The starting design is an antibody Fv that sits against a loop and neighboring strands of its target, Modifier of suppressor tRNAs, using both its heavy chain (HC) and light chain (LC). Nothing here is measured: all structures and outcomes are computed predictions.

Target sequence: MTNVDKSHIRYLFSLVDDFLQDIKPKYIGKEVRLTHTRGYYKHIIEDVILRKGELCFKVCNYLEDGTYAGSQMVHDDKIIWMNIE

Starting design: VH: EVQLVESGGGLVQPGGSLRLSCAASGFTFSDSIMNWVRQAPGKGLEWVGEIYDESSDYTTHYAESVKGRFTISRDDSKNSLYLQMNSLKTEDTAVYYCARMGWTSRGSLYYPSGFDPWGQGTTVTVSS VL: DIVMTQTPLSLSVTPGQPASISCKSSQSLLNSDGINYLNWVLQKPGQSPQRLIYEASRRASGVPDRFSGSGSGTDFTLKISRVEAEDVGVYYCMQGWTLPTFGQGTKLEIK

Predicted starting complex, target first:
């Protein structure tokens, strides 16, 4: 492969990076619910990535006293975008 | 029928390593949150850790007593759950159970319904 | 960690009589969705644990109706209306809210 091929791949990655930077403010910090509730008091989106062509969200879990209770990545179809709060 | 079968238990010296397996059947293993729970001789139940499915990036969580020494992994193509135990201590002597997180649906939501099923257990003895 | 405290730790019951087991949690298990994330587990002699009650009061499939769970928040009770010989074993409460923790167990015996 030539420098032209590397150049195209770099450009593709830059478009993905720009897309992620553009959409992150829409999601980071939002409180959400999950379709599979674990009983956590609150779920907050901390990050968004692109995985296998789908948006995947890092969701942080919190207890009622505010204690961080771990996180998991979840696909968009497992998130409920609700007016909680 | 929904079934979990553990294997790989045995006698090991302190500081040694052992790998447990749990074979799953009768349900969609790849969608399940899986757990390890142990029971020391004559004692109660102690949760060891959990592993999420692929859509949750196989996220793991561990009890403080095993963190850094135990690793939970899974192979969805083989319907298998694993527990790698390193730096074993005599207090790790126990029967080890695998268990699936159960769910009930109400409307569009799913709620945890405890562990169901549990496997038969495999015995780990850590002794000099 | 959420600490689960059971009382009594041992219980000896005449067949046909009721039994009651208490479980207290160090934090409320009642979520904003109105659900108490409290489970009861039975381990019969020589057997693996089995699910008995979830959501504090819902019986798992195949569990006889003589078993009932009640309570909310931090205080929970498991009742057996008429104890039978097959009910012997160790009963555990377990919180299912976060990073599961178990009570110490209550051993039920027939006298």
């Amino acid at each position: 492969m030539t420098n032209v091929d590397k150049s195209h791949i770099r450009y593709l990655f830059s478009l993905v990076d720009d897309f992620l930077q553009d959409i992150k403010p829409k999601y980071i910090g939002k409180e959400v619910r999950l379709t599979h509730t674990r009983g956590y008091y609150k779920h907050i989106i901390e990050d968004v990535i692109l995985r296998k062509g789908e948006l995947c969200f890092k969701v942080c879990n919190y207890l009622e006293d505010g204690t961080y209770a771990g996180s998991q990545m979840v696909h968009d179809d497992k998130i409920i975008w609700m007016n909680i709060e | 029928e929904v079934q979990l079968v553990e294997s790989g238990g045995g006698l090991v010296q302190p500081g040694g390593s052992l790998r447990l397996s749990c074979a799953a059947s009768g349900f969609t293993f790849s969608d399940s949150i899986m757990n390890w729970v142990r029971q020391a001789p004559g004692k109660g139940l102690e949760w060891v850790g959990e592993i999420y499915d692929e859509s949750s990036d196989y996220t793991t969580h561990y009890a403080e007593s095993v963190k850094g020494r135990f690793t939970i992994s899974r192979d969805d193509s083989k319907n298998s759950l694993y527990l790698q135990m390193n730096s074993l201590k005599t207090e790790d002597t126990a029967v080890y159970y695998c268990a699936r997180m159960g769910w009930t649906s109400r409307g569009s939501l799913y709620y945890p319904s405890g562990f169901d099923p549990w496997g038969q257990g495999t015995t780990v003895t850590v002794s000099s | 960690d959420i600490v689960m405290t059971q009382t009594p730790l041992s219980l000896s019951v005449t067949p046909g009589q009721p039994a009651s087991i208490s479980c207290k949690s160090s934090q409320s298990l009642l979520n904003s969705d109105g659900i108490n994330y409290l489970n009861w587990v039975l381990q019969k002699p020589g057997q693996s644990p089995q699910r008995l009650i979830y959501e504090a009061s819902r019986r798992a499939s195949g569990v006889p109706d003589r078993f009932s769970g009640s309570g909310s928040g931090t205080d929970f009770t498991l009742k057996i209306s008429r104890v039978e010989a097959e009910d012997v074993g160790v009963y555990y409460c377990m919180q299912g809210w976060t990073l599961p923790t178990f009570g110490q167990g209550t051993k039920l015996e027939i006298k």

Numbering is sequential along each chain, and residues without HC or LC belong to the target. CDR-H3, CDR-L1 and CDR-L3 surround the target loop from Thr35 to Tyr40. CDR-H2 reaches the strands and offers acidic side chains to target Arg38, Arg51, Lys52 and Lys78. Each mutant is compared with the template, the best design so far.

## HC position 59

What does HC T59S do?

Predicted affinity is essentially unchanged, and the template is kept. HC Thr59 in CDR-H2 rests against target Gln72, whereas serine only grazes Gln72 and Met73. HC Tyr110 gains contact with Thr35, which may offset the lost methyl group.

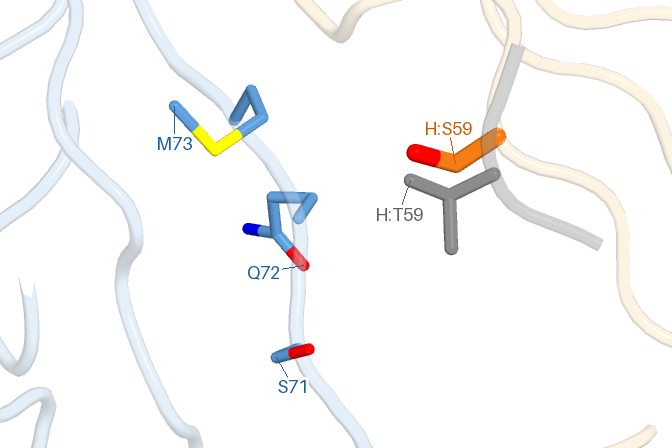
HC T59S beside target Ser71, Gln72 and Met73, with the old side chain gray, the new one orange and the target blue. In every panel, a dashed line is a polar contact in that particular model; the text goes by what most predictions agree on, which may be fewer bonds.

## HC 50 and LC 98

How does HC E50W fare with LC T98E?

The mutant scores below the template. HC Glu50 forms a salt bridge with target Arg38, which tryptophan cannot replace, and LC Thr98 in CDR-L3 lies against Tyr40. The mutant cannot be placed reliably, and either mutation could be responsible.

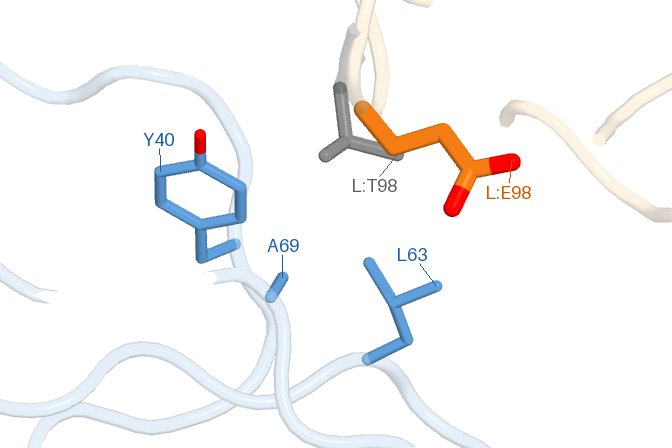
LC T98E overlaid on the template's pose, near target Tyr40 and Leu63.

## HC 57 and 108

What follows from HC D57R plus HC S108Y?

Predicted affinity falls. HC Asp57 pairs with target Arg51 and touches Met73, so arginine would bring like charges together. HC Ser108 in CDR-H3 only brushes Thr35. Repulsion is plausible, but the mutant's position is uncertain and the tyrosine may also matter.

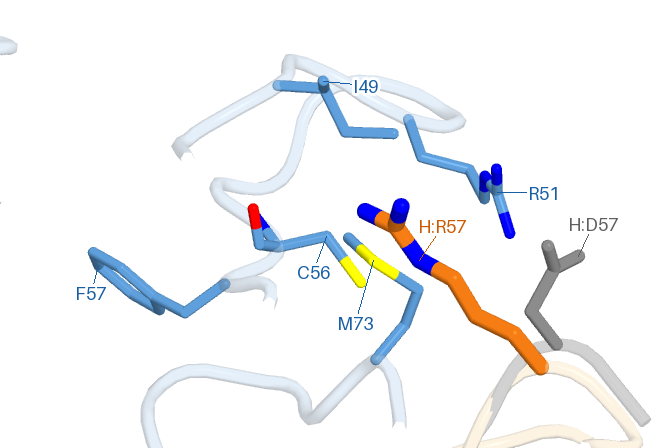
HC D57R on the template's pose, near target Arg51, Cys56 and Met73.

## HC 110 and LC 98

What if HC Y110R accompanies LC T98D?

The calculation disfavors the pair. HC Tyr110 hydrogen-bonds backbone to backbone with target Thr35 and Thr37 and leans on His36, while LC Thr98 meets Tyr40. Both mutations put charge beside a target ring, though no dependable structure shows the consequence.

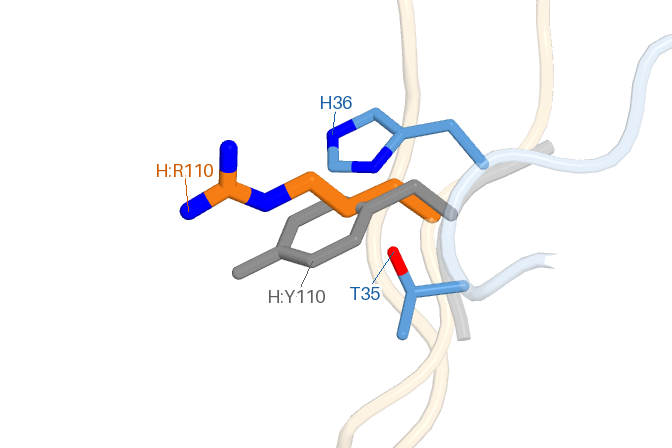
HC Y110R superimposed on the template's pose, beside target Thr35 and His36.

## HC 110 and 112

How does the complex respond to HC Y110T with HC P112A?

The pair is predicted to destabilize it. Threonine removes the ring that meets target His36, and alanine replaces a proline at the edge of Thr37. The new arrangement is unresolved, but together they may loosen the CDR-H3 shape that aligns the two backbones.

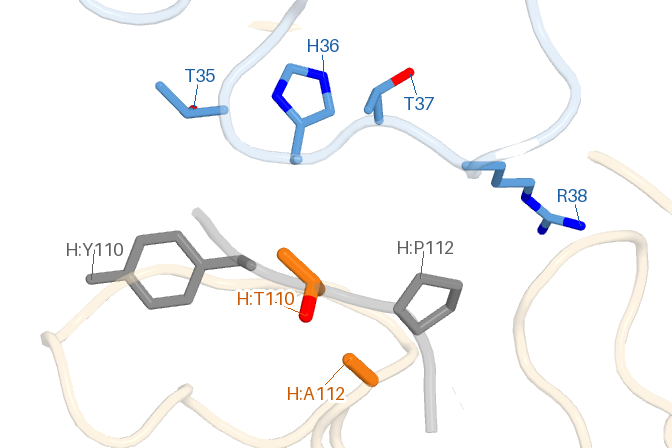
HC Y110T and HC P112A beside target Thr35 through Arg38.

## HC 52 and 56

Where do HC Y52I and HC S56D leave the design?

It scores below the template, with no settled placement. Isoleucine lacks the hydroxyl with which HC Tyr52 can hydrogen-bond to target Arg38. HC Ser56 skims Gln72, Met73 and Val74, none of which offers aspartate a positive partner. Either could contribute.

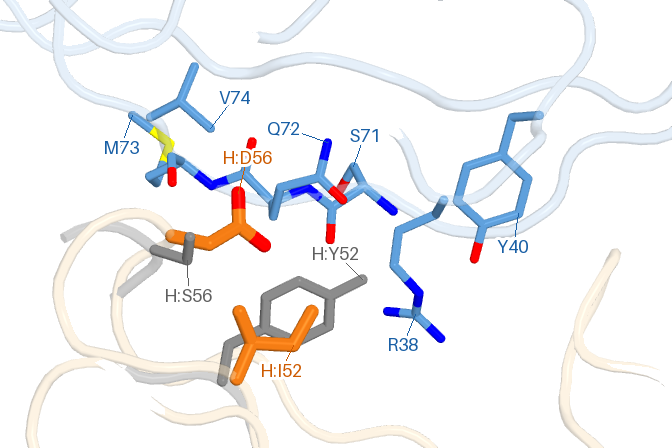
HC S56D and HC Y52I on the template's pose, near target Arg38, Tyr40 and Ser71 through Val74.

## HC 56 and LC 31

What comes of combining HC S56L and LC N31Y?

Predicted affinity decreases. HC Ser56 lies by the target strand around Met73, and LC Asn31 in CDR-L1 sits against Gly39. Both replacements are larger and might crowd the target, although the modelled geometry is too uncertain to tell.

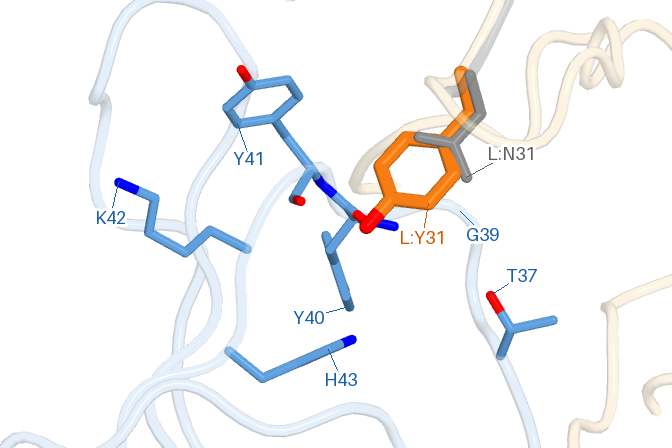
LC N31Y overlaid on the template's pose, near target Gly39 through His43.

## HC 112 and LC 98

What is the effect of HC P112E with LC T98R?

This mutant is disfavored by the calculation. Charged side chains replace the proline near target Thr37 and the threonine against Tyr40. No trustworthy contacts emerge, and the pair alone cannot show which mutation matters.

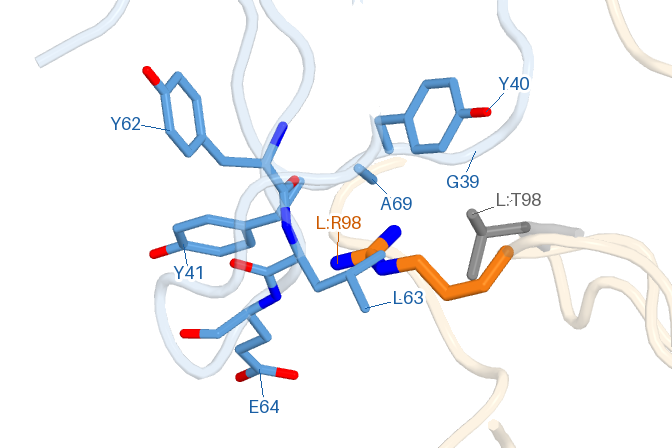
LC T98R on the template's pose, near target Tyr40, Leu63 and Glu64.

## HC position 112

And HC P112E by itself?

Predicted affinity falls, so this mutation is unfavorable even alone. HC Pro112 makes little contact with target Thr37, which suggests that it shapes CDR-H3 or that glutamate fits poorly here. The mutant's placement is too doubtful to decide.

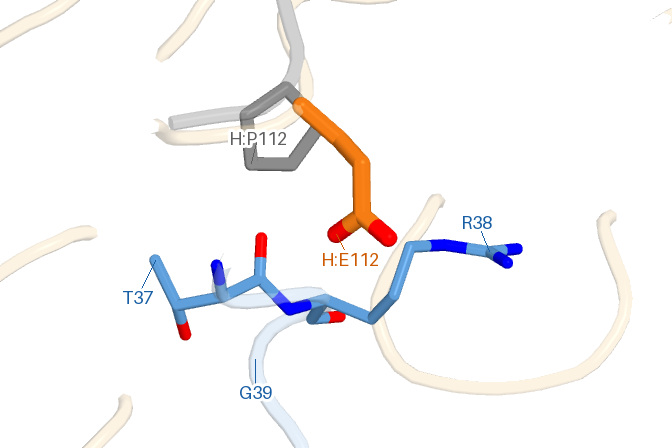
HC P112E superimposed on the template's pose, beside target Thr37, Arg38 and Gly39.

## Threonine at LC 31

How does LC N31T compare?

It scores level with the template and is not carried forward. Threonine rests on target Gly39 as asparagine does, so another small polar side chain appears to serve.

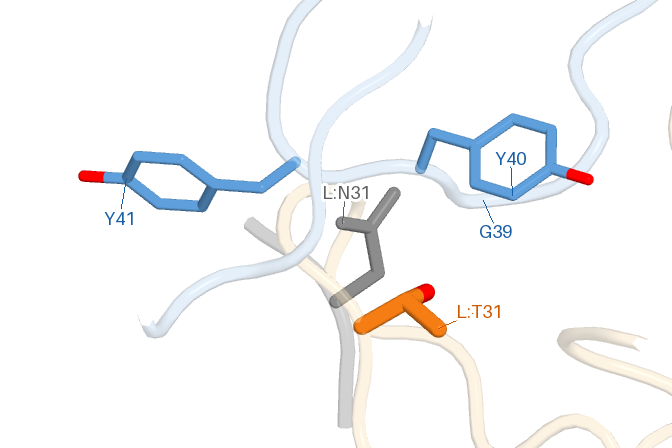
LC N31T beside target Gly39, Tyr40 and Tyr41.

## Valine at LC 31

What about LC N31V?

Predicted affinity decreases, and the contact with target Gly39 can no longer be modelled with confidence. Valine resembles threonine in shape but has a methyl in place of the hydroxyl, suggesting that polarity matters here.

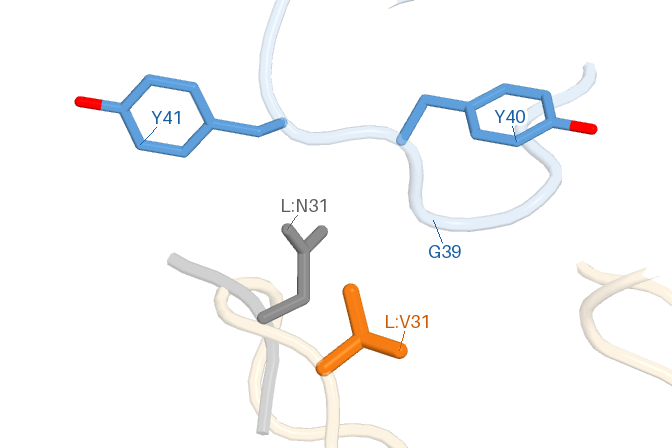
LC N31V near target Gly39, Tyr40 and Tyr41.

## HC 56 and 109

What happens with HC S56V and HC L109W?

They are predicted to destabilize the complex. HC Leu109 lies against target Thr35, where tryptophan may be too bulky, while valine removes a hydroxyl near Met73. Without a reliable structure, neither explanation can be singled out.

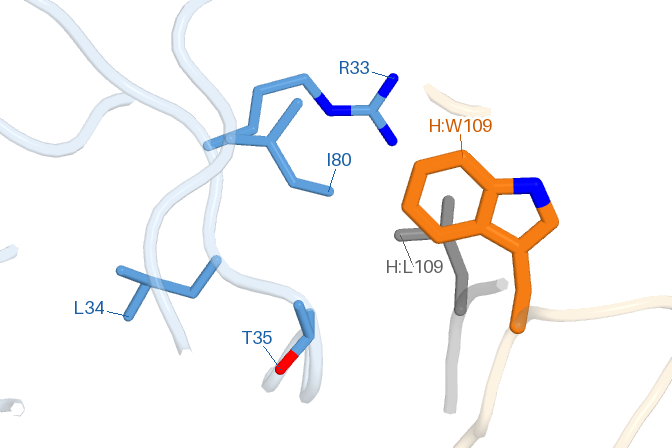
HC L109W on the template's pose, near target Arg33, Thr35 and Ile80.

## LC position 98

What does LC T98D do alone?

It scores below the template. Threonine's contact with target Tyr40 probably suits a neutral side chain better than a carboxylate, which is costly to shield from water. The new contacts are uncertain, but this reading fits the paired mutants with charge at this position.

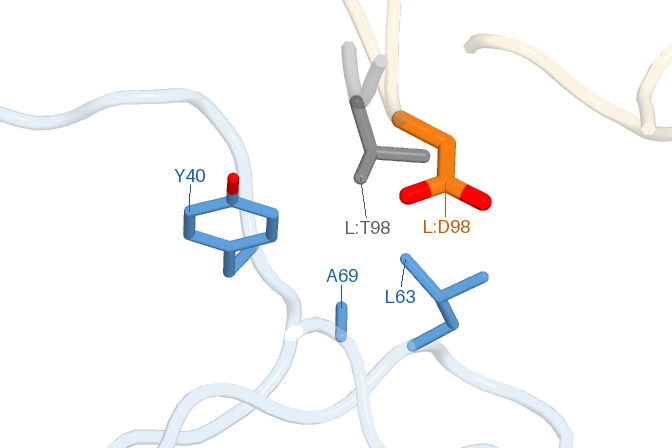
LC T98D overlaid on the template's pose, near target Tyr40, Leu63 and Ala69.

## HC 53 and LC 97

How do HC D53Q and LC W97R fare together?

The calculation disfavors them. Glutamine gives up the salt bridge from HC Asp53 to Lys78 on a target helix. Arginine brings charge to where LC Trp97 covers Gly39, Tyr40 and Leu63. No clear binding mode remains to separate these effects.

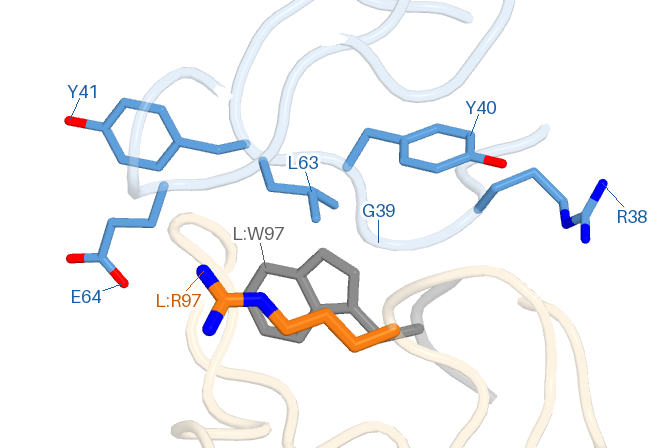
LC W97R on the template's pose, near target Gly39, Tyr40 and Leu63.

## Phenylalanine at LC 97

What results from LC W97F?

Predicted affinity rises, and this mutant becomes the template. Phenylalanine loses tryptophan's contacts with target Tyr40 and Leu63, but stays against Gly39 and adds a hydrogen bond between their backbones. The smaller side chain may let CDR-L3 settle closer.

Elsewhere, HC Leu109 gains contact with Thr37, and HC Tyr110 gains packing against Thr35 and a backbone hydrogen bond to Thr37. The salt bridge from HC Glu54 to Lys52 disappears, as does the contact of HC Trp103 with Arg38.

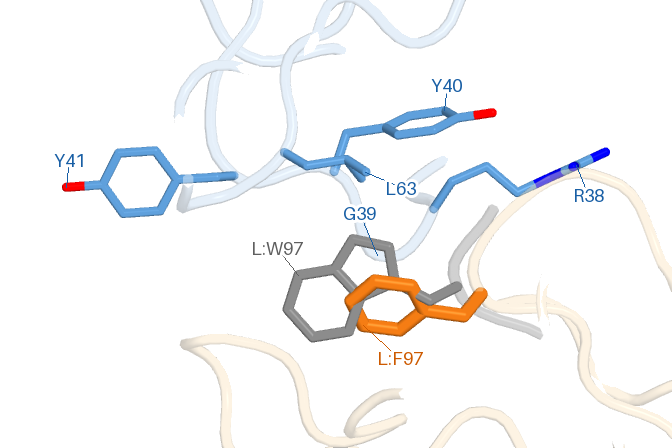
LC W97F beside target Gly39, Tyr40 and Leu63.

## HC 109 and LC 58

What if HC L109I is paired with LC R58N?

The mutant scores above the template, and both mutations are carried forward. HC Leu109 touches target Thr35, Thr37 and Ile80; isoleucine, branched nearer the backbone, keeps Thr37 and Ile80. HC Tyr110 and LC Tyr37 each lose a hydrogen bond to Thr37. LC position 58, in CDR-L2, has no lasting target contact before or after. These contacts do not explain the gain, and neither mutation can be credited alone.

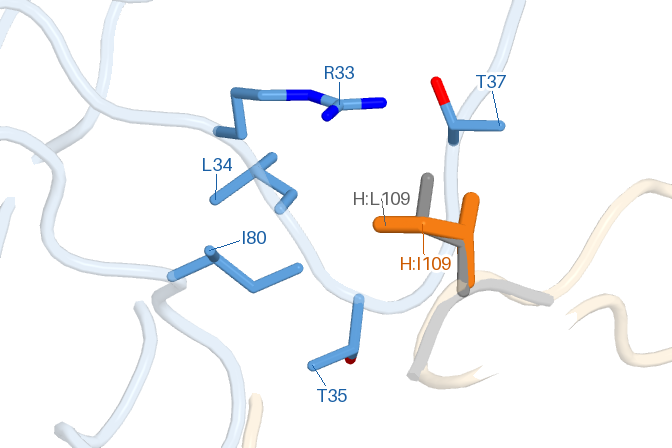
HC L109I near target Thr35, Thr37 and Ile80.

## HC 33 and LC 37

What do HC I33Y and LC Y37F do together?

Predicted affinity increases, and both join the template. In CDR-H1, HC Ile33 hardly reaches target His36, whereas tyrosine packs against it. LC Phe37 keeps tyrosine's packing against Arg38 and Gly39 but loses the hydrogen bond to the Arg38 backbone. HC Tyr52 also gains contact with Gln72. Better coverage of His36 is a plausible cause, although the mutations are not tested separately.

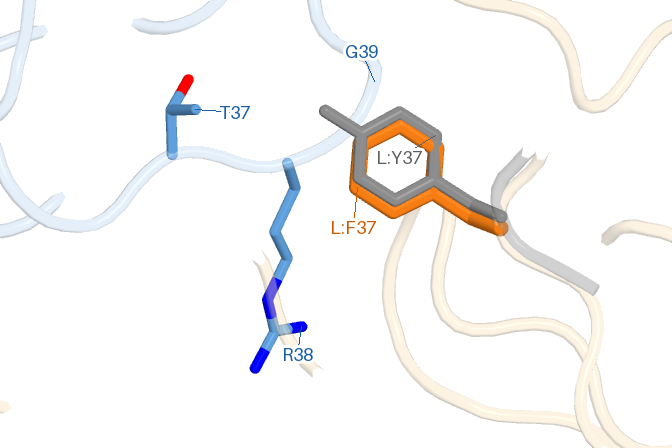
LC Y37F beside target Thr37, Arg38 and Gly39.

## Serine at LC 97

How does LC F97S compare?

Predicted affinity holds about steady, and the template keeps phenylalanine. Serine preserves the backbone hydrogen bond with target Gly39 but not the packing. LC Asn31 also loses contact with Gly39, and HC Ile109 with Arg33. The backbone bond therefore seems more important here than an aromatic ring.

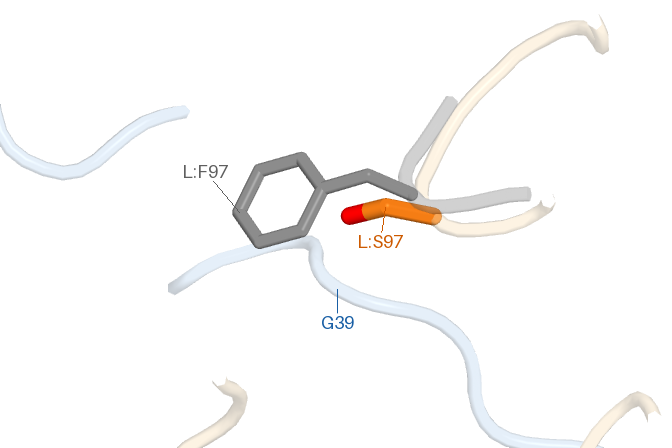
LC F97S beside target Gly39.

## The resulting design

The best design carries HC I33Y, HC L109I, LC Y37F, LC R58N and LC W97F. It scores far above the start, and its interface is predicted with confidence.

Its sequence: VH: EVQLVESGGGLVQPGGSLRLSCAASGFTFSDSYMNWVRQAPGKGLEWVGEIYDESSDYTTHYAESVKGRFTISRDDSKNSLYLQMNSLKTEDTAVYYCARMGWTSRGSIYYPSGFDPWGQGTTVTVSS VL: DIVMTQTPLSLSVTPGQPASISCKSSQSLLNSDGINFLNWVLQKPGQSPQRLIYEASNRASGVPDRFSGSGSGTDFTLKISRVEAEDVGVYYCMQGFTLPTFGQGTKLEIK

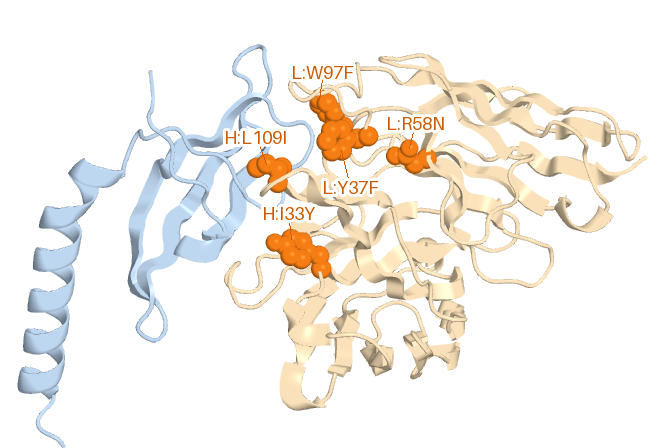
The whole final complex, with the target pale blue, the binder pale orange and side chains that differ from the start as orange spheres.

## What does this target want from a binder?

The predictions favor a binder that follows the backbone of the target loop, with HC Tyr110 bonded to Thr35 and Thr37 and LC position 97 to Gly39. Phenylalanine or serine serves at the latter, where tryptophan lacks that bond. The favored design surrounds the loop with aromatic and nonpolar side chains: HC Tyr33, HC Trp103 and HC Tyr110 at His36, LC Phe37 at Arg38 and Gly39, and HC Ile109 at Thr37 and Ile80.

It also meets the target's positive charges with acids: HC Glu50 for Arg38, HC Asp53 for Lys78, HC Asp57 for Arg51 and LC Asp33 for Arg33. Replacing those HC acids is disfavored, though only paired mutants test this.

The predictions further favor a small polar residue at LC 31, threonine at LC 98 and proline at HC 112. They argue against valine, aspartate and glutamate at those respective positions and, less certainly, against added bulk at HC 56 or HC 109 and loss of the ring at HC 110.